Engineer: What is the target, and where does the binder sit?

Analyst: It is an Hpt (histidine phosphotransfer) domain protein from Planctomycetota, possibly one domain of a longer chain. The binder, a nanobody, sits on a mostly helical surface. All structures and binding outcomes here come from computation, not experiment.

Engineer: The target sequence is: MNSAVAAKRVLVSQLLAEDADMRDIVEEFVAGLDARVAELRAAYDRLDWDNLAMFAHRLKGAGGSYGYPDIGRIGAALEADFRVRRGDNFGAAIAELDELVRAARAGLSVR

The starting nanobody, numbered sequentially rather than by an antibody scheme, is: EVQLVESGGGVVQPGGSLRLSCVASRIGYDLGLVAWYRQTPGNQRDWLATIAAEGTTWYADSVKGRFTVSRDNAKNTVYLQMNSLRPEDTALYYCRDLAHKYWGQGTLVTVSS

The predicted pose of the binder on its target:
Amino acid sequence: MNSAVAAKRVLVSQLLAEDADMRDIVEEFVAGLDARVAELRAAYDRLDWDNLAMFAHRLKGAGGSYGYPDIGRIGAALEADFRVRRGDNFGAAIAELDELVRAARAGLSVR
Amino acid sequence: EVQLVESGGGVVQPGGSLRLSCVASRIGYDLGLVAWYRQTPGNQRDWLATIAAEGTTWYADSVKGRFTVSRDNAKNTVYLQMNSLRPEDTALYYCRDLAHKYWGQGTLVTVSS
């Protein structure tokens, strides 16, 4: 393993890498990710399992569509948990999602 | 696995209109982020318009004001309304759900006097 002081993680959208015409579309998605995380947190504070599952389902689909499969995988894992009213992994999943949001923003600066 | 099916192409005179339709080949698949493209022989596919599941739209400069993308979620269908058609719009038109990499057969639009 090389040094832990290496550059912060950068995620480039697979959609943007494939089709530069999609830049504005991908940028709007990334700009909206904080709001998606906030709606998950708010629904979790209320233990609103139905809305949690719906929001996670939408995150799963959007992650795939906008070219961020790691975000989609978190959405899928959360959806599976929420459908059975399980939340034990929420804190870890949100921490990982926050890091991926940061990495996705960094990826938009790559030209 | 999931492939979209385009329809509504045909032959039209300059200045005419056509509406293209886009449906999923698999029952129960809800369309997500859908884009329209067109292609002439020997050229790359050109992006035209995209519509998000919630209805936000984006257009290429070349078609703004003439083409409108829309969706009817009850019918799970995306449309491309093409107005003021010109001979340079002659092409094979494709829709694609951007979560998937498959291309359908497309629908041919011919604009000819």
């Amino acid at each position: 393993m090389n040094s832990a002081v290496a550059a912060k993680r950068v995620l480039v959208s697979q959609l943007l890498a494939e089709d530069a015409d999609m830049r504005d579309i991908v940028e709007e998605f990334v700009a909206g990710l904080d709001a998606r995380v906030a709606e998950l947190r708010a629904a979790y504070d209320r233990l609103d399992w139905d809305n949690l599952a719906m929001f996670a389902h939408r995150l799963k689909g959007a992650g795939g569509s906008y070219g961020y499969p790691d975000i989609g995988r978190i959405g899928a894992a959360l959806e599976a948990d929420f459908r059975v009213r399980r939340g034990d992994n929420f804190g870890a999943a949100i921490a990982e999602l926050d890091e991926l949001v940061r990495a996705a923003r960094a990826g938009l600066s790559v030209r | 696995e999931v492939q979209l099916v385009e329809s509504g192409g045909g032959v039209v005179q300059p200045g005419g209109s056509l509406r293209l339709s886009c449906v999923a080949s698999r029952i129960g698949y809800d369309l997500g982020l859908v884009a329209w493209y067109r292609q002439t022989p020997g050229n790359q596919r050109d992006w035209l318009a995209t519509i998000a599941a919630e209805g936000t739209t984006w257009y290429a400069d070349s078609v703004k004001g003439r083409f409108t993308v829309s969706r009817d979620n009850a019918k799970n269908t995306v449309y491309l309304q093409m107005n003021s058609l010109r001979p340079e719009d002659t092409a094979l038109y494709y829709c694609r759900d951007l979560a998937h990499k498959y291309w359908g057969q497309g629908t041919l639009v011919t604009v000819s006097s």

Each step is compared with the parent, the best design so far. What does the replacement A99V in CDR3 do?

Analyst: The binder's Ala99 only grazes the target's Gly64 and Ser65. With valine, predicted binding is sharply reduced. No reliable pose emerges, perhaps because a side chain branching next to the backbone fits poorly here.

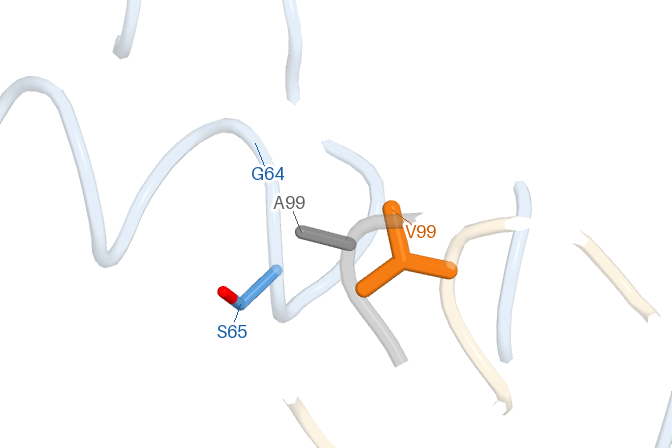
A99V near target Gly64 and Ser65, with the old side chain gray, the new one orange and target residues blue. These views use one predicted model apiece and draw its polar contacts as dashes; the text goes by what most predictions agree on, which may be fewer bonds.

Engineer: And A99K, at that same light contact?

Analyst: Predicted binding is essentially unchanged, so the parent stays. Lysine lies against target Gly64 and Ser65, and its flexible chain probably finds room that valine cannot.

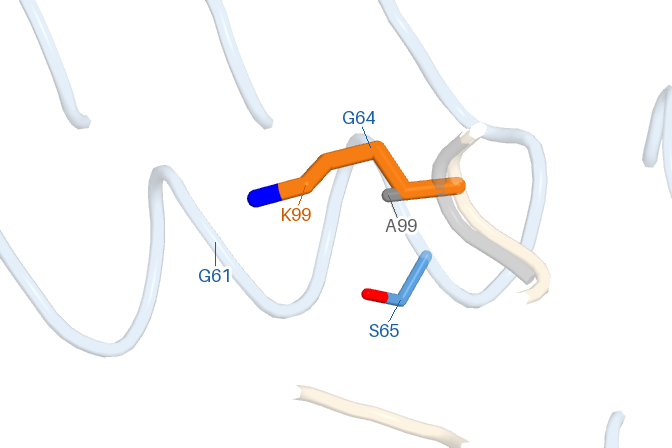
A99K with target Gly61, Gly64 and Ser65.

Engineer: What about T50I in CDR2?

Analyst: Thr50 rests against the target's Ile25. The modelled interface deteriorates severely, and the binder has no dependable placement. A greasier side chain might seem to suit Ile25, but the space may be too tight.

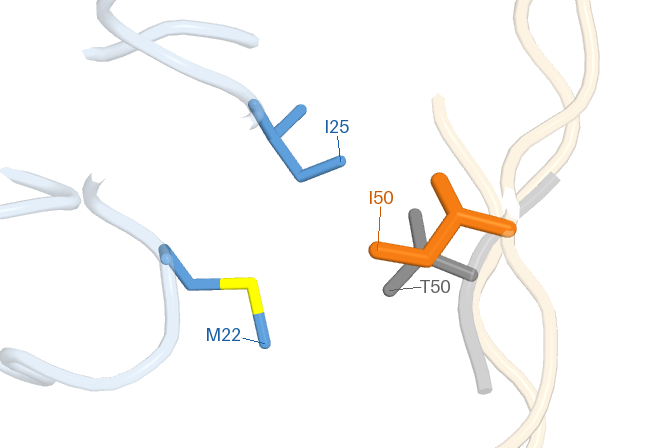
T50I with target Met22 and Ile25.

Engineer: And T56R, also in CDR2?

Analyst: Thr56 has no lasting contact with the target. This replacement is predicted to boost binding and is carried forward. Arg56 forms a salt bridge with target Glu28, apparently supplying the reach and positive charge that threonine lacks.

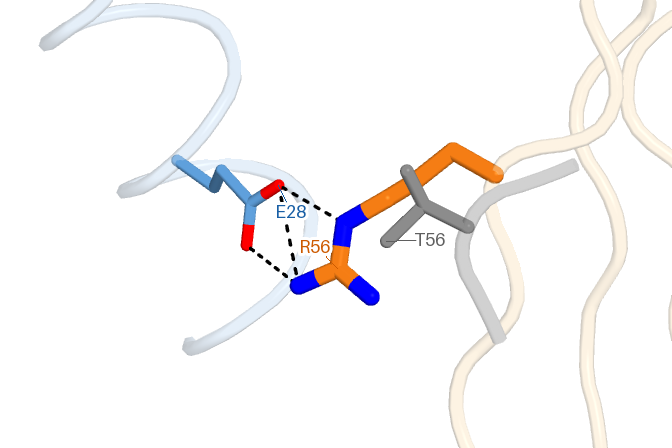
T56R with target Glu28.

Engineer: What happens with D30E and A52N together?

Analyst: Asp30 in CDR1 makes no consistent contact, and Ala52 in CDR2 just brushes the target's Tyr66. The modelled interface improves, and both join Arg56 in the parent. Glu30 hydrogen-bonds to target His57, and Asn52 to Tyr66. Extra reach at one position and a polar amide at the other could each help, but their shares cannot be separated.

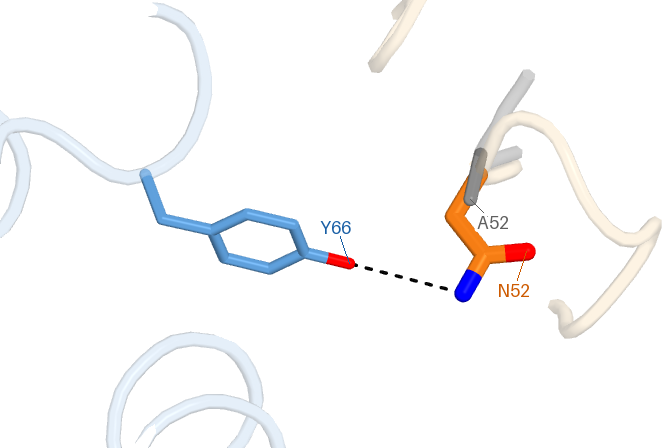
A52N with target Tyr66.

Engineer: How does A99K fare on this parent?

Analyst: Ala99 still skims target Gly64 and Ser65. Again predicted binding is about unchanged, and alanine stays. Lysine only skims them too, with no acidic partner to reward its charge.

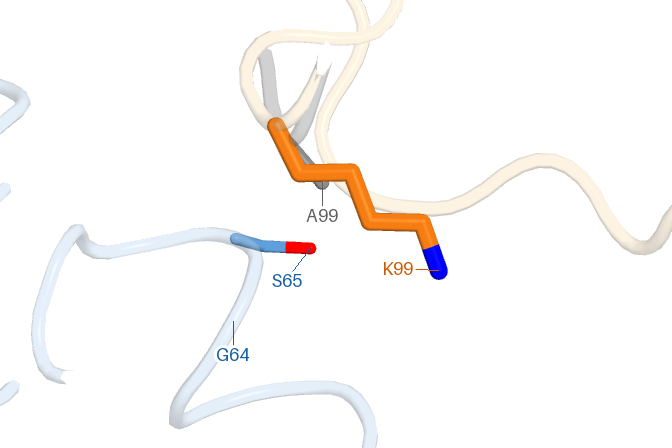
A99K with target Gly64 and Ser65.

Engineer: And L98N combined with A99K?

Analyst: Leu98 nestles against the target's Leu15 and Met22, while Ala99 has its light contact. This design is far less likely to bind, by the model. The pose shifts, leaving Asn98 grazing target Asp24 and Lys99 without a regular partner. Since A99K alone is neutral, suspicion falls on putting short, polar asparagine against a hydrophobic patch.

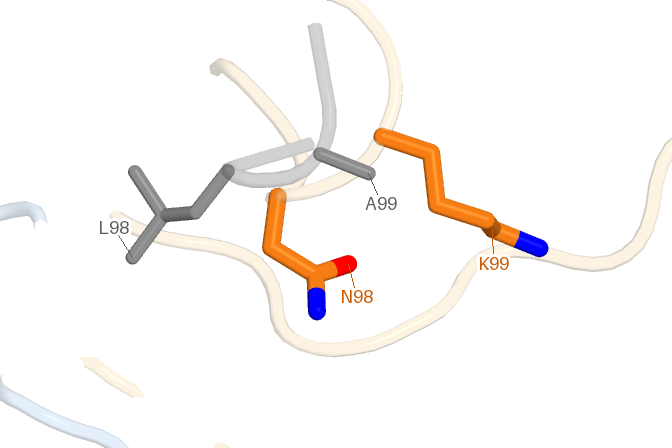
L98N and A99K, with the old binder laid onto the new pose and no target residue close enough to draw.

Engineer: What does L33I do in CDR1?

Analyst: Leu33 sits against the target's Ser65 and Tyr66. Predicted binding is reduced. Isoleucine touches the same residues, so the contacts don't explain the loss, though its different branching may fit less well.

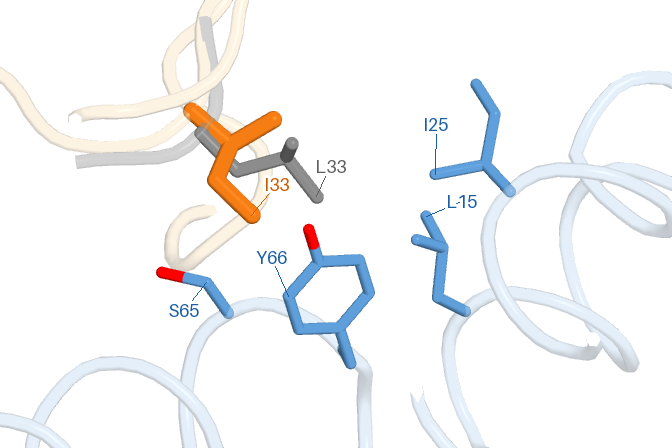
L33I with target Leu15, Ile25, Ser65 and Tyr66.

Engineer: And L33F, against that same Ser65 and Tyr66?

Analyst: It is predicted to diminish binding greatly. Phenylalanine keeps both contacts, but the binder's Leu98 loses target Met22. The larger ring may push neighbouring parts of the interface apart.

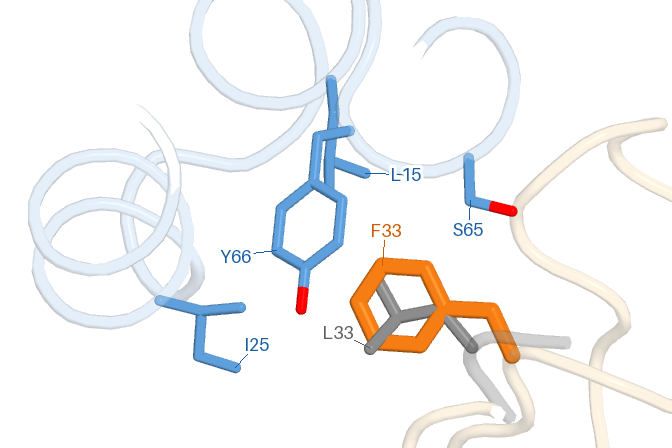
L33F with target Leu15, Ile25, Ser65 and Tyr66.

Engineer: What about L33P with R56A?

Analyst: Leu33 meets target Ser65 and Tyr66, and Arg56 pairs with Glu28. The modelled interface deteriorates drastically, with no trustworthy pose. Alanine cannot make the salt bridge and proline constrains the backbone, so either or both could be responsible.

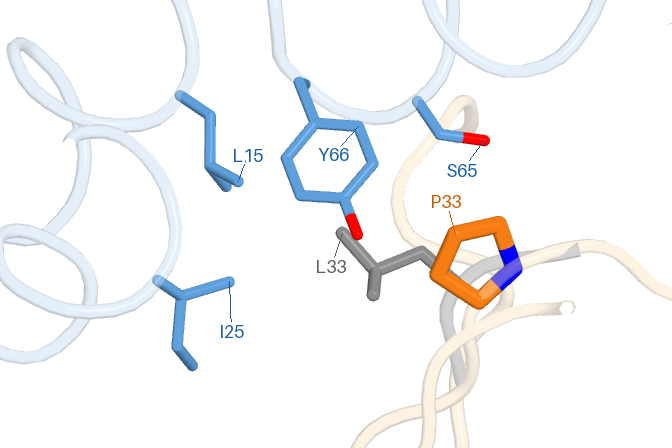
L33P with target Leu15, Ile25, Ser65 and Tyr66, the variant laid onto the earlier design's pose.

Engineer: How about W58N in CDR2?

Analyst: Trp58 covers the target's Ile25 and Glu28. The variant is less likely to bind, by the model. Asparagine retains Ile25 but loses Glu28, suggesting that the broad ring matters for spanning both.

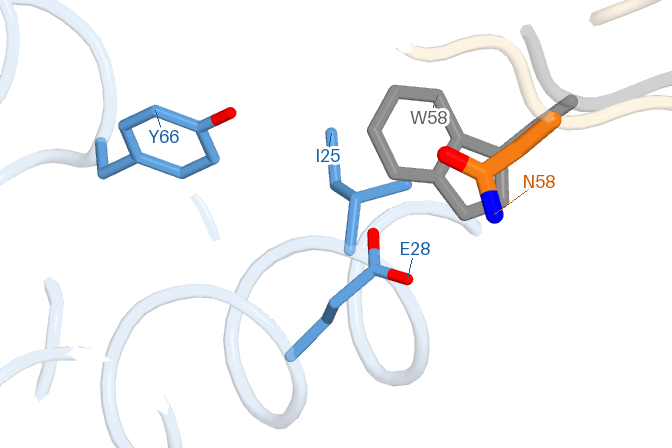
W58N with target Ile25, Glu28 and Tyr66.

Engineer: And R96Y in CDR3?

Analyst: Arg96 makes a salt bridge with the target's Glu18. Predicted binding is greatly reduced. Tyrosine finds no stable partner, and although the binder's Ala99 settles against target Ser65, that seems poor compensation for the lost charge pair.

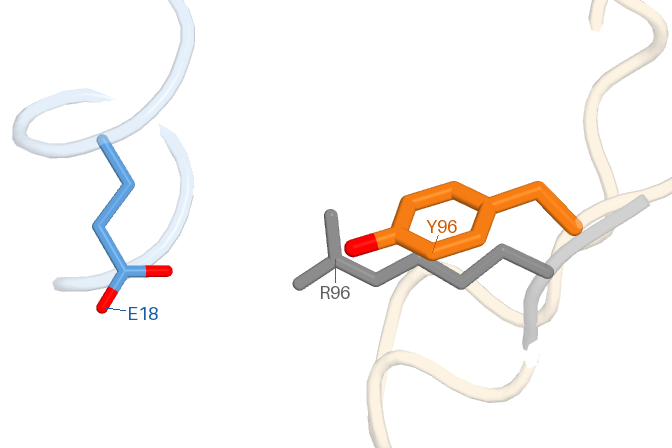
R96Y with target Glu18.

Engineer: What does T50N do?

Analyst: Starting from Thr50 against target Ile25, the modelled interface deteriorates. Asparagine touches both Met22 and Ile25, but a polar amide probably suits those hydrophobic residues poorly. Touching more of the target need not mean fitting it better.

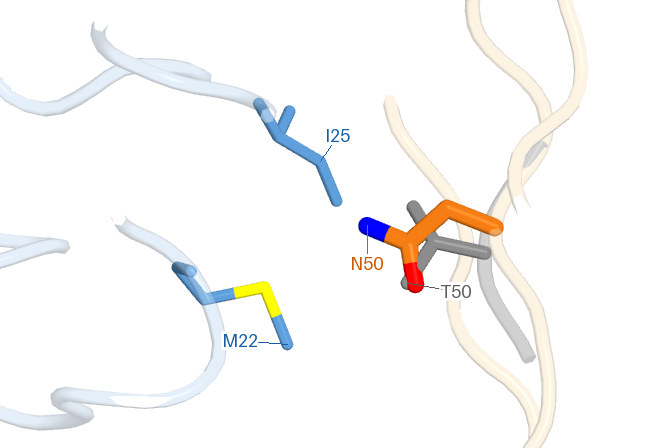
T50N with target Met22 and Ile25.

Engineer: And G32Y together with L98Q?

Analyst: Gly32 in CDR1 scarcely reaches the target's Ser65, and Leu98 contacts Leu15 and Met22. Predicted binding is roughly unchanged, so neither is kept. Tyr32 lies on target Gly61, while Gln98 holds Leu15 but loses Met22. A gain may offset a loss, or both may be nearly neutral.

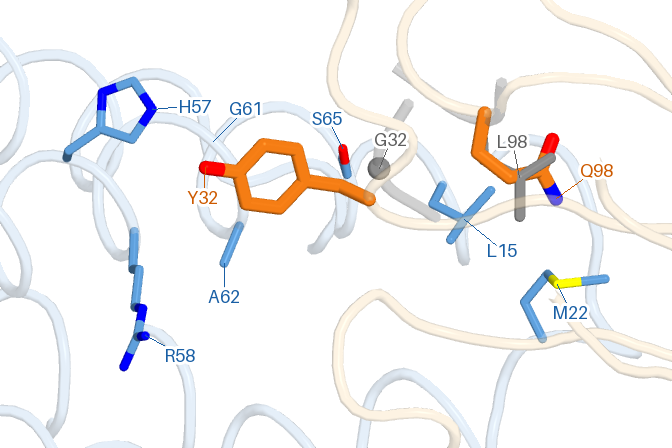
L98Q and G32Y with target Leu15, Met22, His57, Gly61 and Ser65 among the residues drawn.

Engineer: What about E30L with R96K?

Analyst: Glu30 hydrogen-bonds to the target's His57, and Arg96 pairs with Glu18. The combination is predicted to diminish binding. Both links vanish, while the binder's Ala99 gains contact with target Ser65. Leucine's side chain cannot hydrogen-bond, and lysine, though positive, may lack arginine's reach or geometry. Neither can be blamed alone.

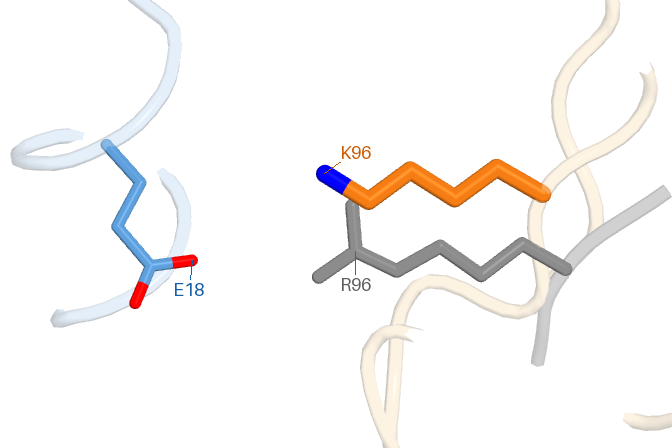
R96K with target Glu18.

Engineer: And N52F?

Analyst: Asn52 has a hydrogen bond to the target's Tyr66. With phenylalanine the design is much less likely to bind, by the model, and no convincing pose is found. The ring cannot make that bond and is probably too bulky, since small alanine is tolerated in earlier designs.

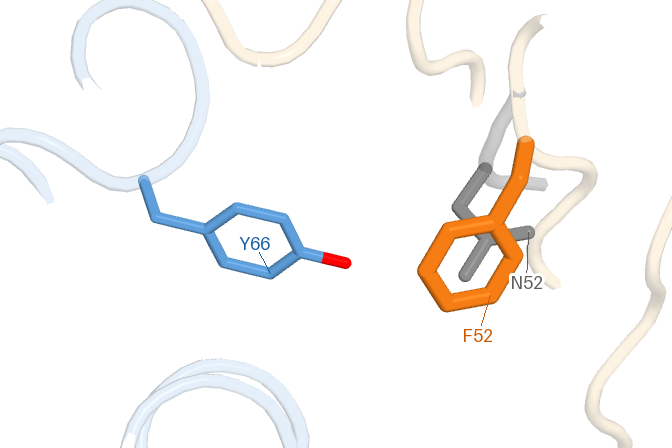
N52F with target Tyr66.

Engineer: How do R56Y and R96S fare together?

Analyst: The two arginines pair with the target's Glu28 and Glu18, respectively. The modelled interface deteriorates sharply. Neither new residue holds a contact, consistent with losing both salt bridges at once.

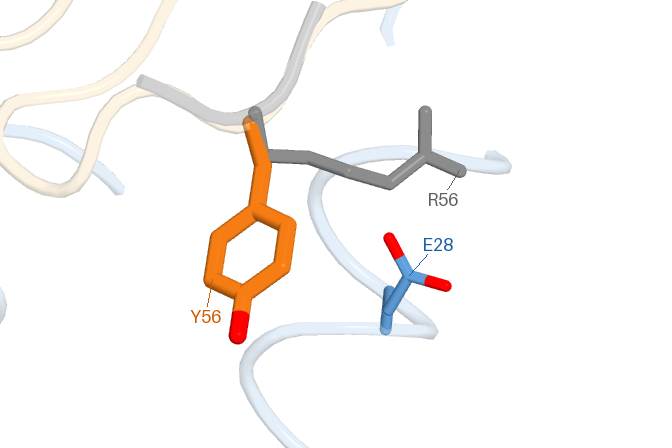
R56Y with target Glu28.

Engineer: What about L98I with A99P?

Analyst: Leu98 lies against target Leu15 and Met22, and Ala99 brushes Gly64 and Ser65. Predicted binding is much reduced. The same contacts persist, so they offer no explanation. Proline or the altered branching might strain CDR3, but this step cannot tell which.

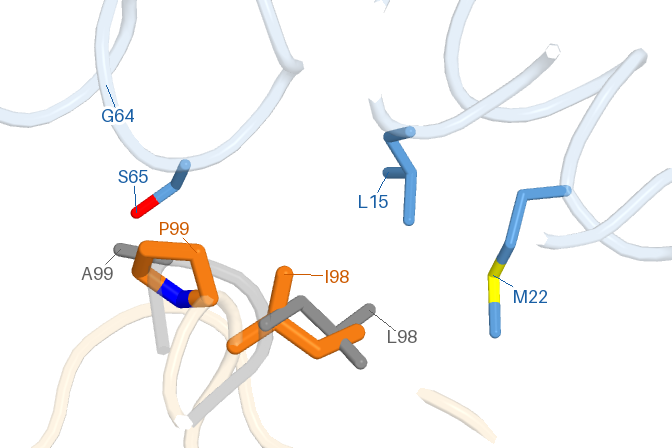
L98I and A99P with target Leu15, Met22, Gly64 and Ser65.

Engineer: And R96A by itself?

Analyst: Arg96 is the partner of target Glu18. Alanine is predicted to diminish binding, though less than tyrosine does. It makes no sustained contact, while the binder's Ala99 again meets target Ser65. The salt bridge appears valuable, and tyrosine's bulk may add a further penalty.

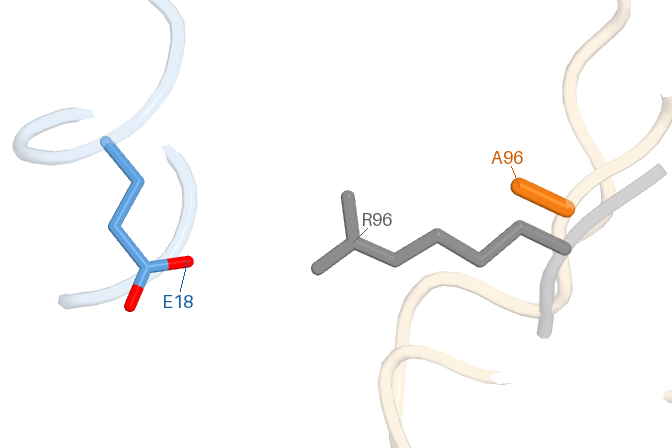
R96A with target Glu18.

Engineer: Which design comes out best overall?

Analyst: The one carrying D30E, A52N and T56R. Its predicted binding is greatly improved over the start, and its interface is modelled with confidence. Its sequence is: EVQLVESGGGVVQPGGSLRLSCVASRIGYELGLVAWYRQTPGNQRDWLATINAEGRTWYADSVKGRFTVSRDNAKNTVYLQMNSLRPEDTALYYCRDLAHKYWGQGTLVTVSS

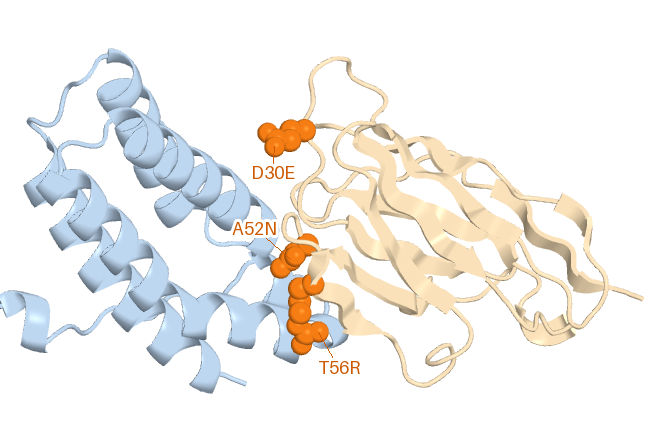
The whole final complex, with the target pale blue, the binder pale orange and side chains that differ from the start as orange spheres.

Engineer: So what does this target want from a binder?

Analyst: The predictions favor closely fitted packing supported by charge pairs. On the binder, that means Leu33 against target Ser65 and Tyr66, compact Thr50 against Ile25, broad Trp58 across Ile25 and Glu28, and Leu98 against Leu15 and Met22, although glutamine is tolerated at 98 alongside Tyr32. Arginines at 56 and 96 suit the target's Glu28 and Glu18. Glu30 and Asn52, favored as a pair, offer hydrogen bonds to His57 and Tyr66. In the binder's framework, Tyr37 hydrogen-bonds to target Asp19 and Trp47 lies against Asp21 and Met22, though neither is varied.

The predictions argue against giving up either arginine, placing phenylalanine at 33 or 52, shrinking Trp58, or putting asparagine at 50 and probably 98. Even modest hydrophobic replacements, such as isoleucine at 33 or 50 and valine at 99, are disfavored, which suggests that shape matters here as much as chemistry.